Target, a single-stranded DNA-binding protein from Butyricimonas: MIKVIATGNIGKDAELKQIGGNNYACFSIAITEKVKGESRTTWVDVVKHDKEGKLTPYLKKGVRVQVIGKPTTSGYMNKNGDIVSTLTIWVMNELEFQGGMKKEEGNGGGLDNIPQDDIDNLPF

Starting binder, a nanobody (VHH): QVQLQESGGGLVQPGGSLRLSCAASGSTFSGYNMGWYRQVPGKERELVATINFFDREDFADSARGRFTISRGNAKNTVYLQMNNLKPEDTAVYYCWSQFLDGSEPDTWGQGTQVTVSS

In silico complex, binder last:
Amino acid sequence: MIKVIATGNIGKDAELKQIGGNNYACFSIAITEKVKGESRTTWVDVVKHDKEGKLTPYLKKGVRVQVIGKPTTSGYMNKNGDIVSTLTIWVMNELEFQGGMKKEEGNGGGLDNIPQDDIDNLPF
Amino acid sequence: QVQLQESGGGLVQPGGSLRLSCAASGSTFSGYNMGWYRQVPGKERELVATINFFDREDFADSARGRFTISRGNAKNTVYLQMNNLKPEDTAVYYCWSQFLDGSEPDTWGQGTQVTVSS
């Protein structure tokens, strides 16, 4: 059995879709990490079981979530001969809302640790 | 058990447009990435465009800027709008589908001929 844990911010509002007779909240999350001092963003697709569709309306763009589920990969070869592959996480029950929203839009300069008077509080 | 049926191919003059359609049939058609490949006789089948289950699109360099791909409101249909067609776009175009978890073989349509000639 393989399970993965992913934490990130939803890229656009989730959609409720049926797959194999079951309802799923379908969305993608952006996972931002520093690698060798550089920010890198990995996109991961999530298929979260949502039998009655009650969770899907809360999975809005910018919301931060952690998911635990089974990974699957799919891929194709583009015209340049490169393999383009996608990680999909199939989630049954393990989705938790995390605090905070991504608040950076542009980076101004060297002293970007100046405190903001704004608070990113979400009721989760 | 998924079957794909293409339509919309034909003969068109250079600079013209065609819209290809791919209808999927079967008991349940959901959870699939979809796309279009093409093949010129004597060459390998090559990617033209894809639209995955999450509506992310990708295009071969030869198609980017001239072709668009979309899903229909009936979630079992995919369209390829081809504009500014050139003689080198002449090929058999195949609809393609792939289930997200890789538990099924990829599915191909029967192909539809596109011919760009004066």

The site lay mostly on the target's strands. The binder's CDR2 set F53 against target K17, I19 and C26, and F54 against target C26, F27 and D45 to V47, while its R56 formed a salt bridge with target D45. Binder L47, T50 and D58 gathered around target Y76. CDR3 reached target I19, T72, S74, G75 and W90, and CDR1 met the backbone of target Q18.

Residues are numbered sequentially along each chain, not by an antibody scheme. Each step mutated the baseline, meaning the best binder up to that point. All structures and binding effects here were predicted by computer, and none was measured in the lab.

## Step 1: D101Y

Compared with the baseline, D101Y was computed to be negative for binding. In CDR3, D101 had rested against target T72 and W90, and with tyrosine the binder could not be placed reliably. The ring may have been too bulky, or the charge may have mattered.

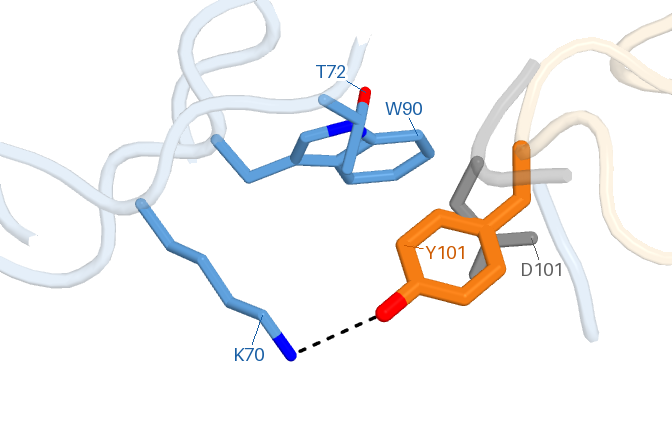
D101Y beside target K70, T72 and W90, with the old side chain in gray, the new one in orange and target residues in blue. Throughout, dashed lines are the polar contacts of just the one model drawn; a bond that most other predictions lack is treated as absent in the text.

## Step 2: G31S

G31S pushed predicted binding downward. G31 in CDR1 had only grazed target I19, yet the serine variant gave no dependable complex. So slight a contact did not explain the loss, though the loop may have needed glycine's backbone freedom.

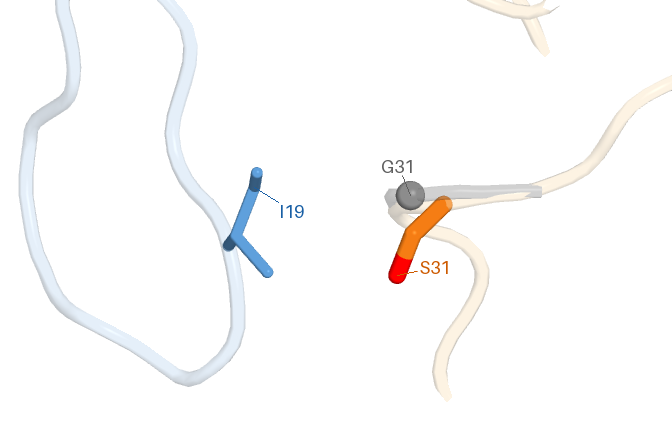
G31S next to target I19.

## Step 3: L100S

Against the target, the L100S variant was predicted to perform worse than the baseline. L100 in CDR3 had leaned on target W90, and no clear binding arrangement emerged with serine. A small polar side chain was probably a poor cover for the indole ring.

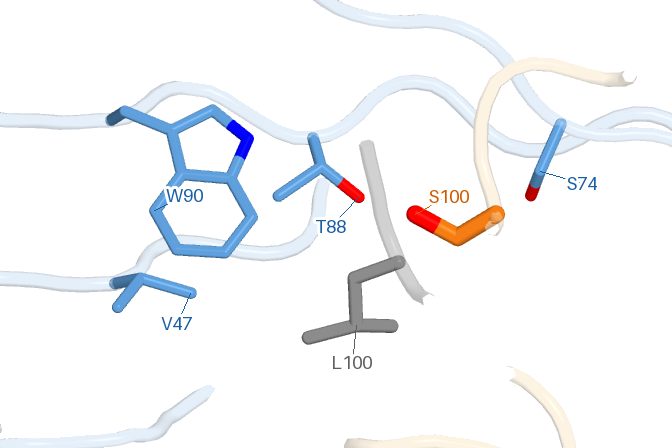
L100S among target V47, S74, T88 and W90.

## Step 4: F53L

Adding F53L to the binder made modelled binding weaker. F53 in CDR2 had nestled against target K17, I19 and C26, its backbone hydrogen-bonded to K17. The leucine variant had no trustworthy placement, suggesting that hydrophobicity alone could not replace the broad, flat ring.

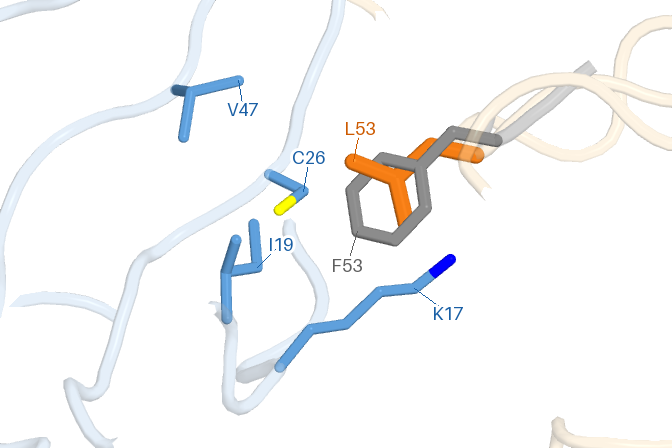
F53L with target K17, I19, C26 and V47.

## Step 5: F53R

With F53R, the binder was expected to hold the target less avidly. No convincing complex replaced the ring's contacts with target K17, I19 and C26. Arginine would have brought a positive charge near that lysine and onto a partly nonpolar patch, a plausible mismatch.

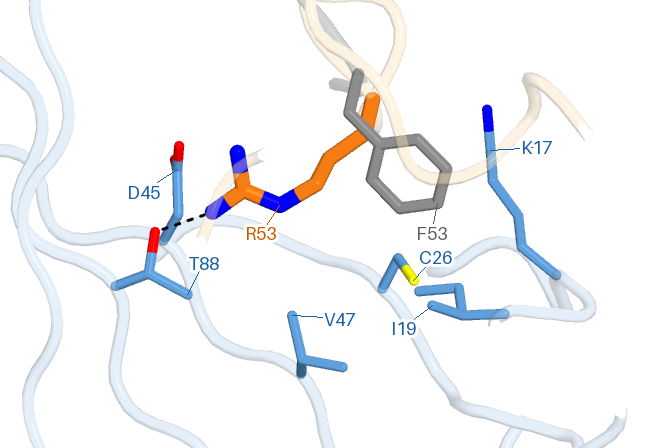
F53R near target K17, I19, C26 and D45.

## Step 6: T50I

T50I was computed to be positive for binding and became the baseline. This CDR2 position lay against target Y76 both before and after. Isoleucine kept threonine's branched shape without the hydroxyl, which probably offered a better nonpolar surface to the tyrosine ring.

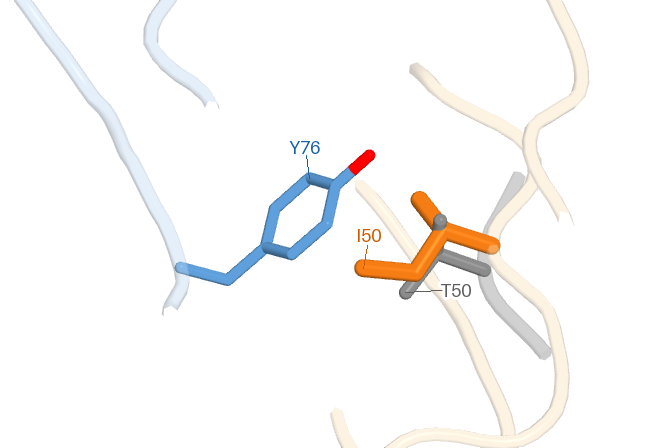
T50I beside target Y76.

## Step 7: I50V

I50V moved predicted binding essentially nowhere, so I50 stayed. Valine kept the contact with target Y76, and the backbone of binder L100 gained a hydrogen bond to target T72. Since valine is about the size of threonine, the previous gain probably owed more to nonpolar character than to length.

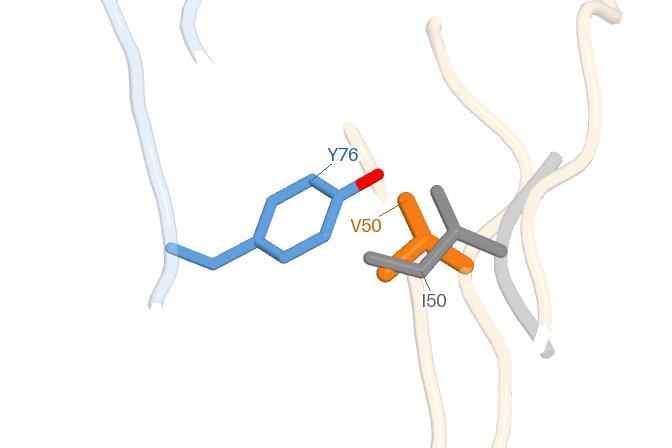
I50V beside target Y76.

## Step 8: F53D

The F53D variant fared worse than the baseline in the predictions. Aspartate kept the backbone hydrogen bond and close contact with target K17 and added a salt bridge to it, but lost target I19 and C26. Binder S30 lost its bond to target Q18, and binder L100 traded contact with target W90 for a backbone bond to T72. The charge pair apparently could not repay these losses.

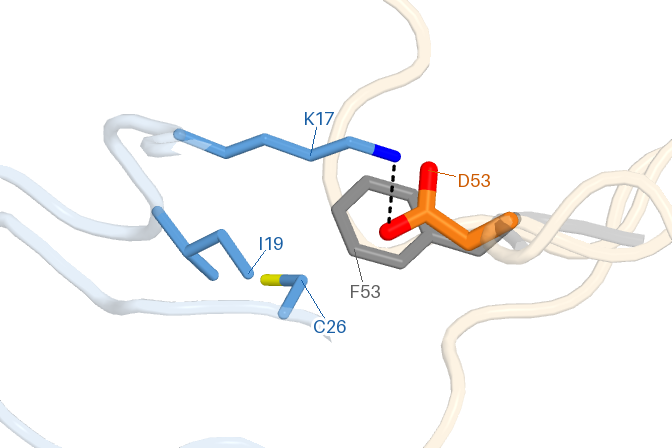
F53D with target K17, I19 and C26.

## Step 9: D55S

Adding D55S left modelled binding about the same, and it was not kept. D55 in CDR2 had sat near the like-charged target E15, whereas serine only brushed target K12 and K17. Binder F99 also lost touch with target I19. Any relief from repulsion seemed small or was offset.

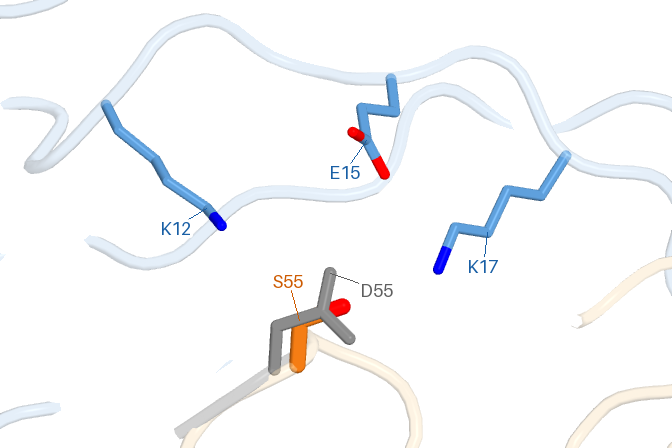
D55S near target K12, E15 and K17.

## Step 10: G31I/F53N

With G31I/F53N, the binder was predicted to bind less avidly. G31 had skimmed target I19, while I31 found no lasting partner. N53 stayed on target K17 and added a hydrogen bond, but gave up I19 and C26.

Elsewhere, binder F29 gained target I19 and G20, and binder Y32 bonded to target D45, while binder S30, F99 and D101 lost target Q18, I19 and T72 respectively. Neither mutation could be blamed alone.

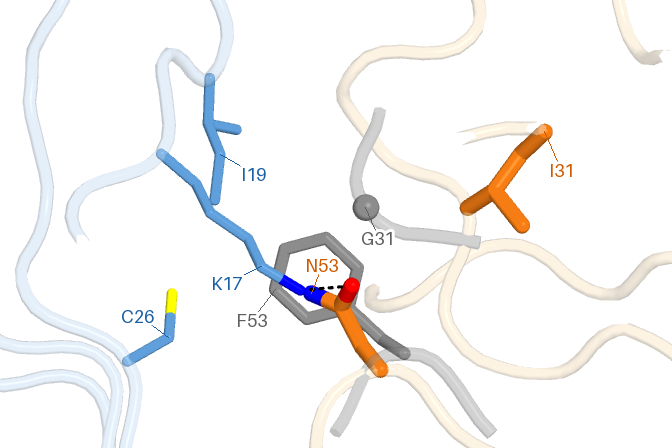
G31I/F53N with target K17, I19 and C26.

## Step 11: F99G

F99G was computed to be flat for binding, and the baseline stood. Removing this CDR3 ring ended its contact with target I19. Binder S30 lost its bond to target Q18, while the backbone of binder L100 gained one to target T72. Unlike F53, this phenylalanine appeared dispensable.

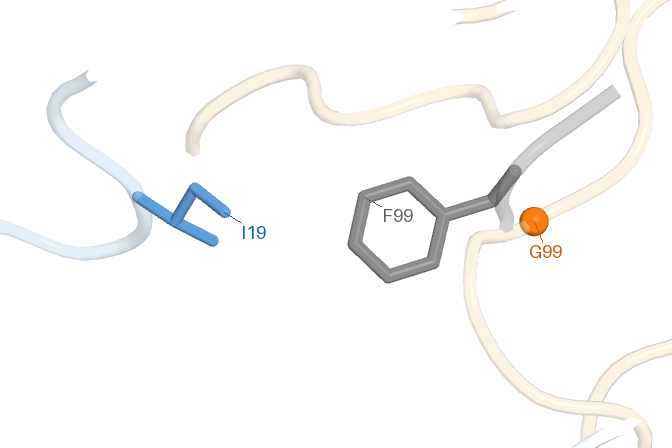
F99G next to target I19.

## Step 12: F53R

F53R, now on the baseline carrying T50I, pushed predicted binding sharply downward. Once again no reliable complex formed without the ring on target K17, I19 and C26. The improvement at binder position 50 evidently did not make arginine tolerable.

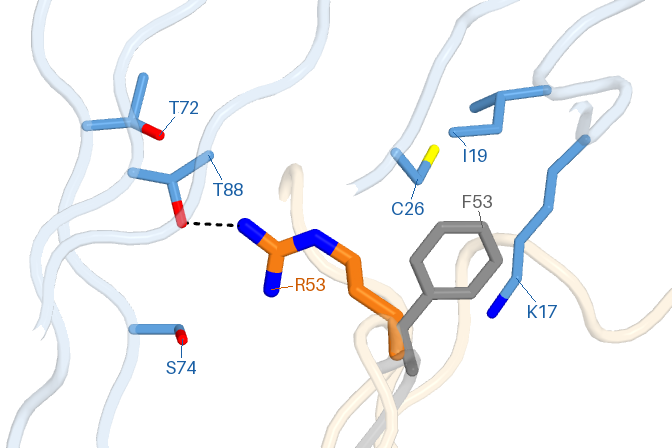
F53R among target K17, I19, C26, T72, S74 and T88.

## Step 13: S30N

The S30N variant was predicted to perform on par with the baseline and was not carried forward. Asparagine preserved this CDR1 position's hydrogen bond to the backbone of target Q18 and also lay against that residue. The added contact seemed to be worth little.

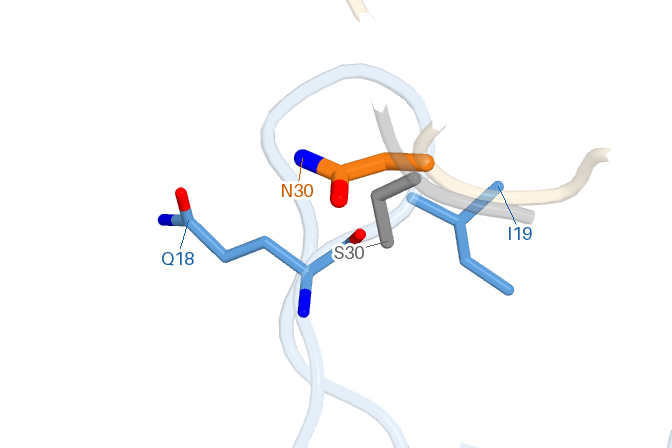
S30N beside target Q18 and I19.

## Step 14: D55I/D101S

Adding D55I/D101S made modelled binding much weaker. Binder D55 had been near target E15, and binder D101 against target T72, but the double mutant could not be positioned with any certainty. Isoleucine may have suited its charged surroundings poorly, or CDR3 may have needed its aspartate. The two effects were not separated.

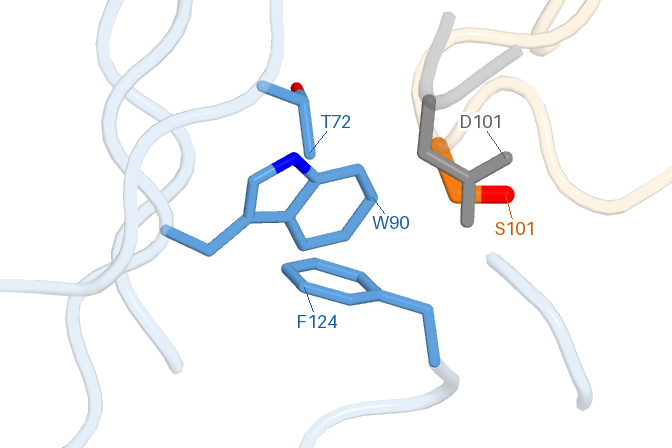
D101S with target T72, W90 and F124.

## Step 15: N33H

With N33H, the binder was expected to bind much as before, so N33 remained. Histidine maintained the hydrogen bond from CDR1 to target S74, and binder L100 picked up a contact with target T88. Either polar side chain seemed able to serve here.

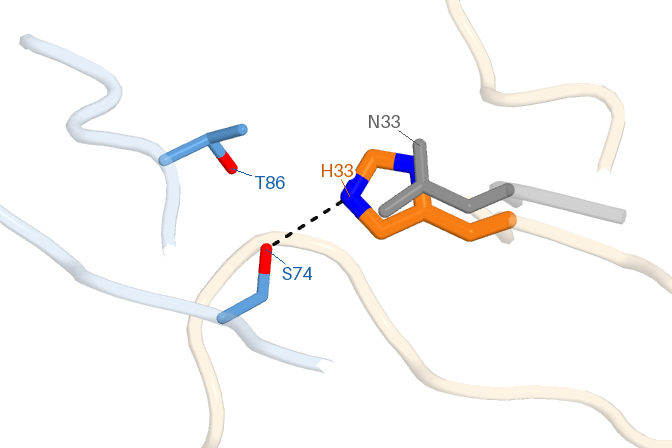
N33H near target S74 and T86.

## Step 16: F53Q

Relative to the baseline, F53Q was computed to be negative for binding. The variant yielded no credible binding geometry. A flexible polar amide was presumably a poor substitute for the ring spanning target K17, I19 and C26.

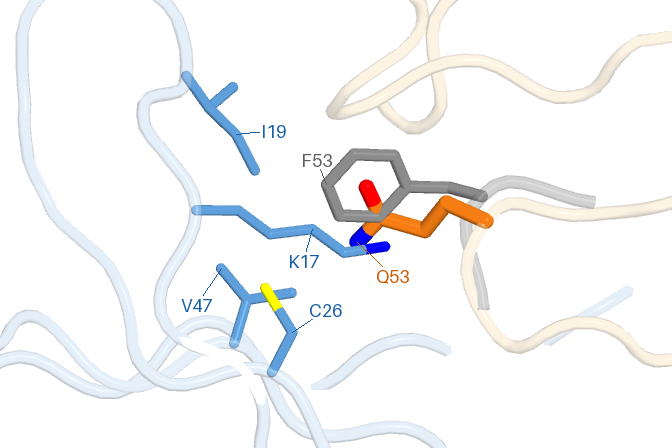
F53Q with target K17, I19, C26 and V47.

## Step 17: N52T

N52T pushed predicted binding upward and joined the baseline. N52 in CDR2 had only just reached target D45, and threonine made no persistent target contact. Binder D58, however, now settled against target Y76. The benefit may have been indirect, through the shape of CDR2, since threonine's own contacts did not explain it.

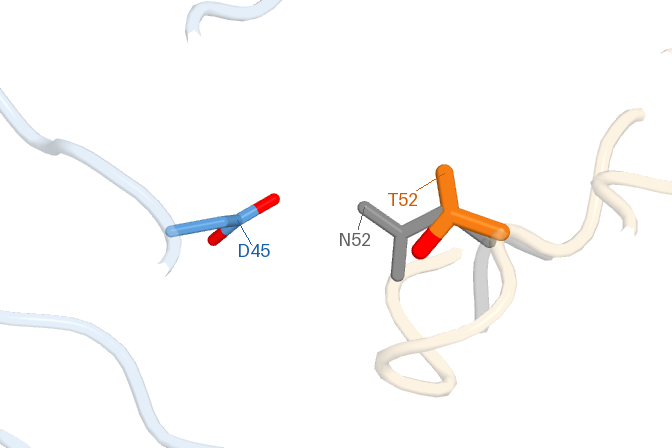
N52T near target D45.

## Step 18: S30G/L100I

The S30G/L100I variant was predicted to outperform the baseline and replaced it. Glycine gave up the hydrogen bond to the backbone of target Q18, leaving faint contact with Q18 and I19. I100 lay on target W90 as leucine had, and binder Q98 regained contact with target S74. A freer CDR1 or a better fit on W90 could have helped, but neither mutation was tried alone.

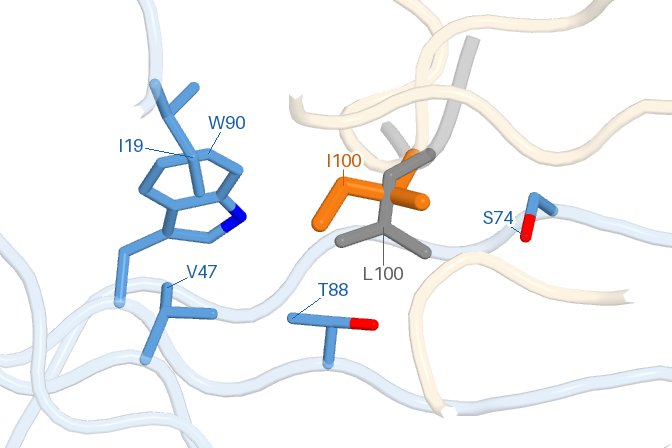
L100I among target I19, V47, S74, T88 and W90.

## The final design

The best design carried S30G/T50I/N52T/L100I: QVQLQESGGGLVQPGGSLRLSCAASGSTFGGYNMGWYRQVPGKERELVAIITFFDREDFADSARGRFTISRGNAKNTVYLQMNNLKPEDTAVYYCWSQFIDGSEPDTWGQGTQVTVSS

Its predicted binding was far better than that of the starting binder, and its interface was modelled with moderate confidence.

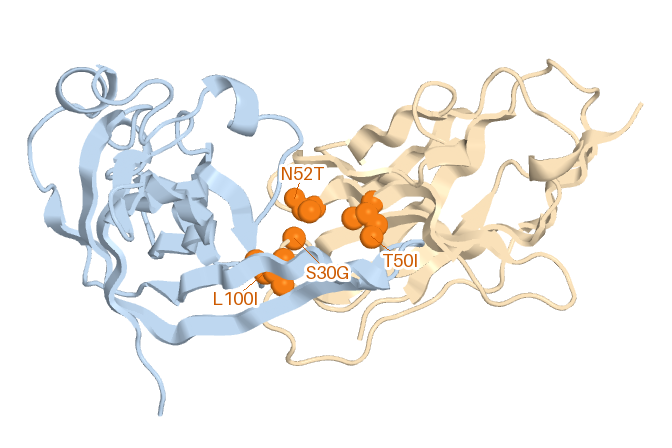
The whole final complex, with the target in pale blue, the binder in pale orange and side chains that differ from the start as orange spheres.

## What the target wants

The predictions favored covering the target's nonpolar patches with side chains of suitable shape. That meant phenylalanine at binder position 53 for target K17, I19 and C26, isoleucine or valine at position 50 for target Y76, and isoleucine or leucine at position 100 for target W90. They also favored threonine over asparagine at position 52, probably for an indirect reason. Glycine at position 30 was favored in combination with I100.

Several other binder residues held the final interface but were never varied. F54 covered target C26, F27, D45 and V46, R56 bonded to target S28 and D45, D58 engaged target Y76, and Q98 met target S74 and G75.

The predictions argued against aliphatic, polar or charged replacements for binder F53, even one that gained a salt bridge, and against serine at position 100. They also favored leaving binder G31 and D101 alone, though part of that evidence came from double mutants. S30N, N33H, D55S and F99G changed little, suggesting more freedom at those positions.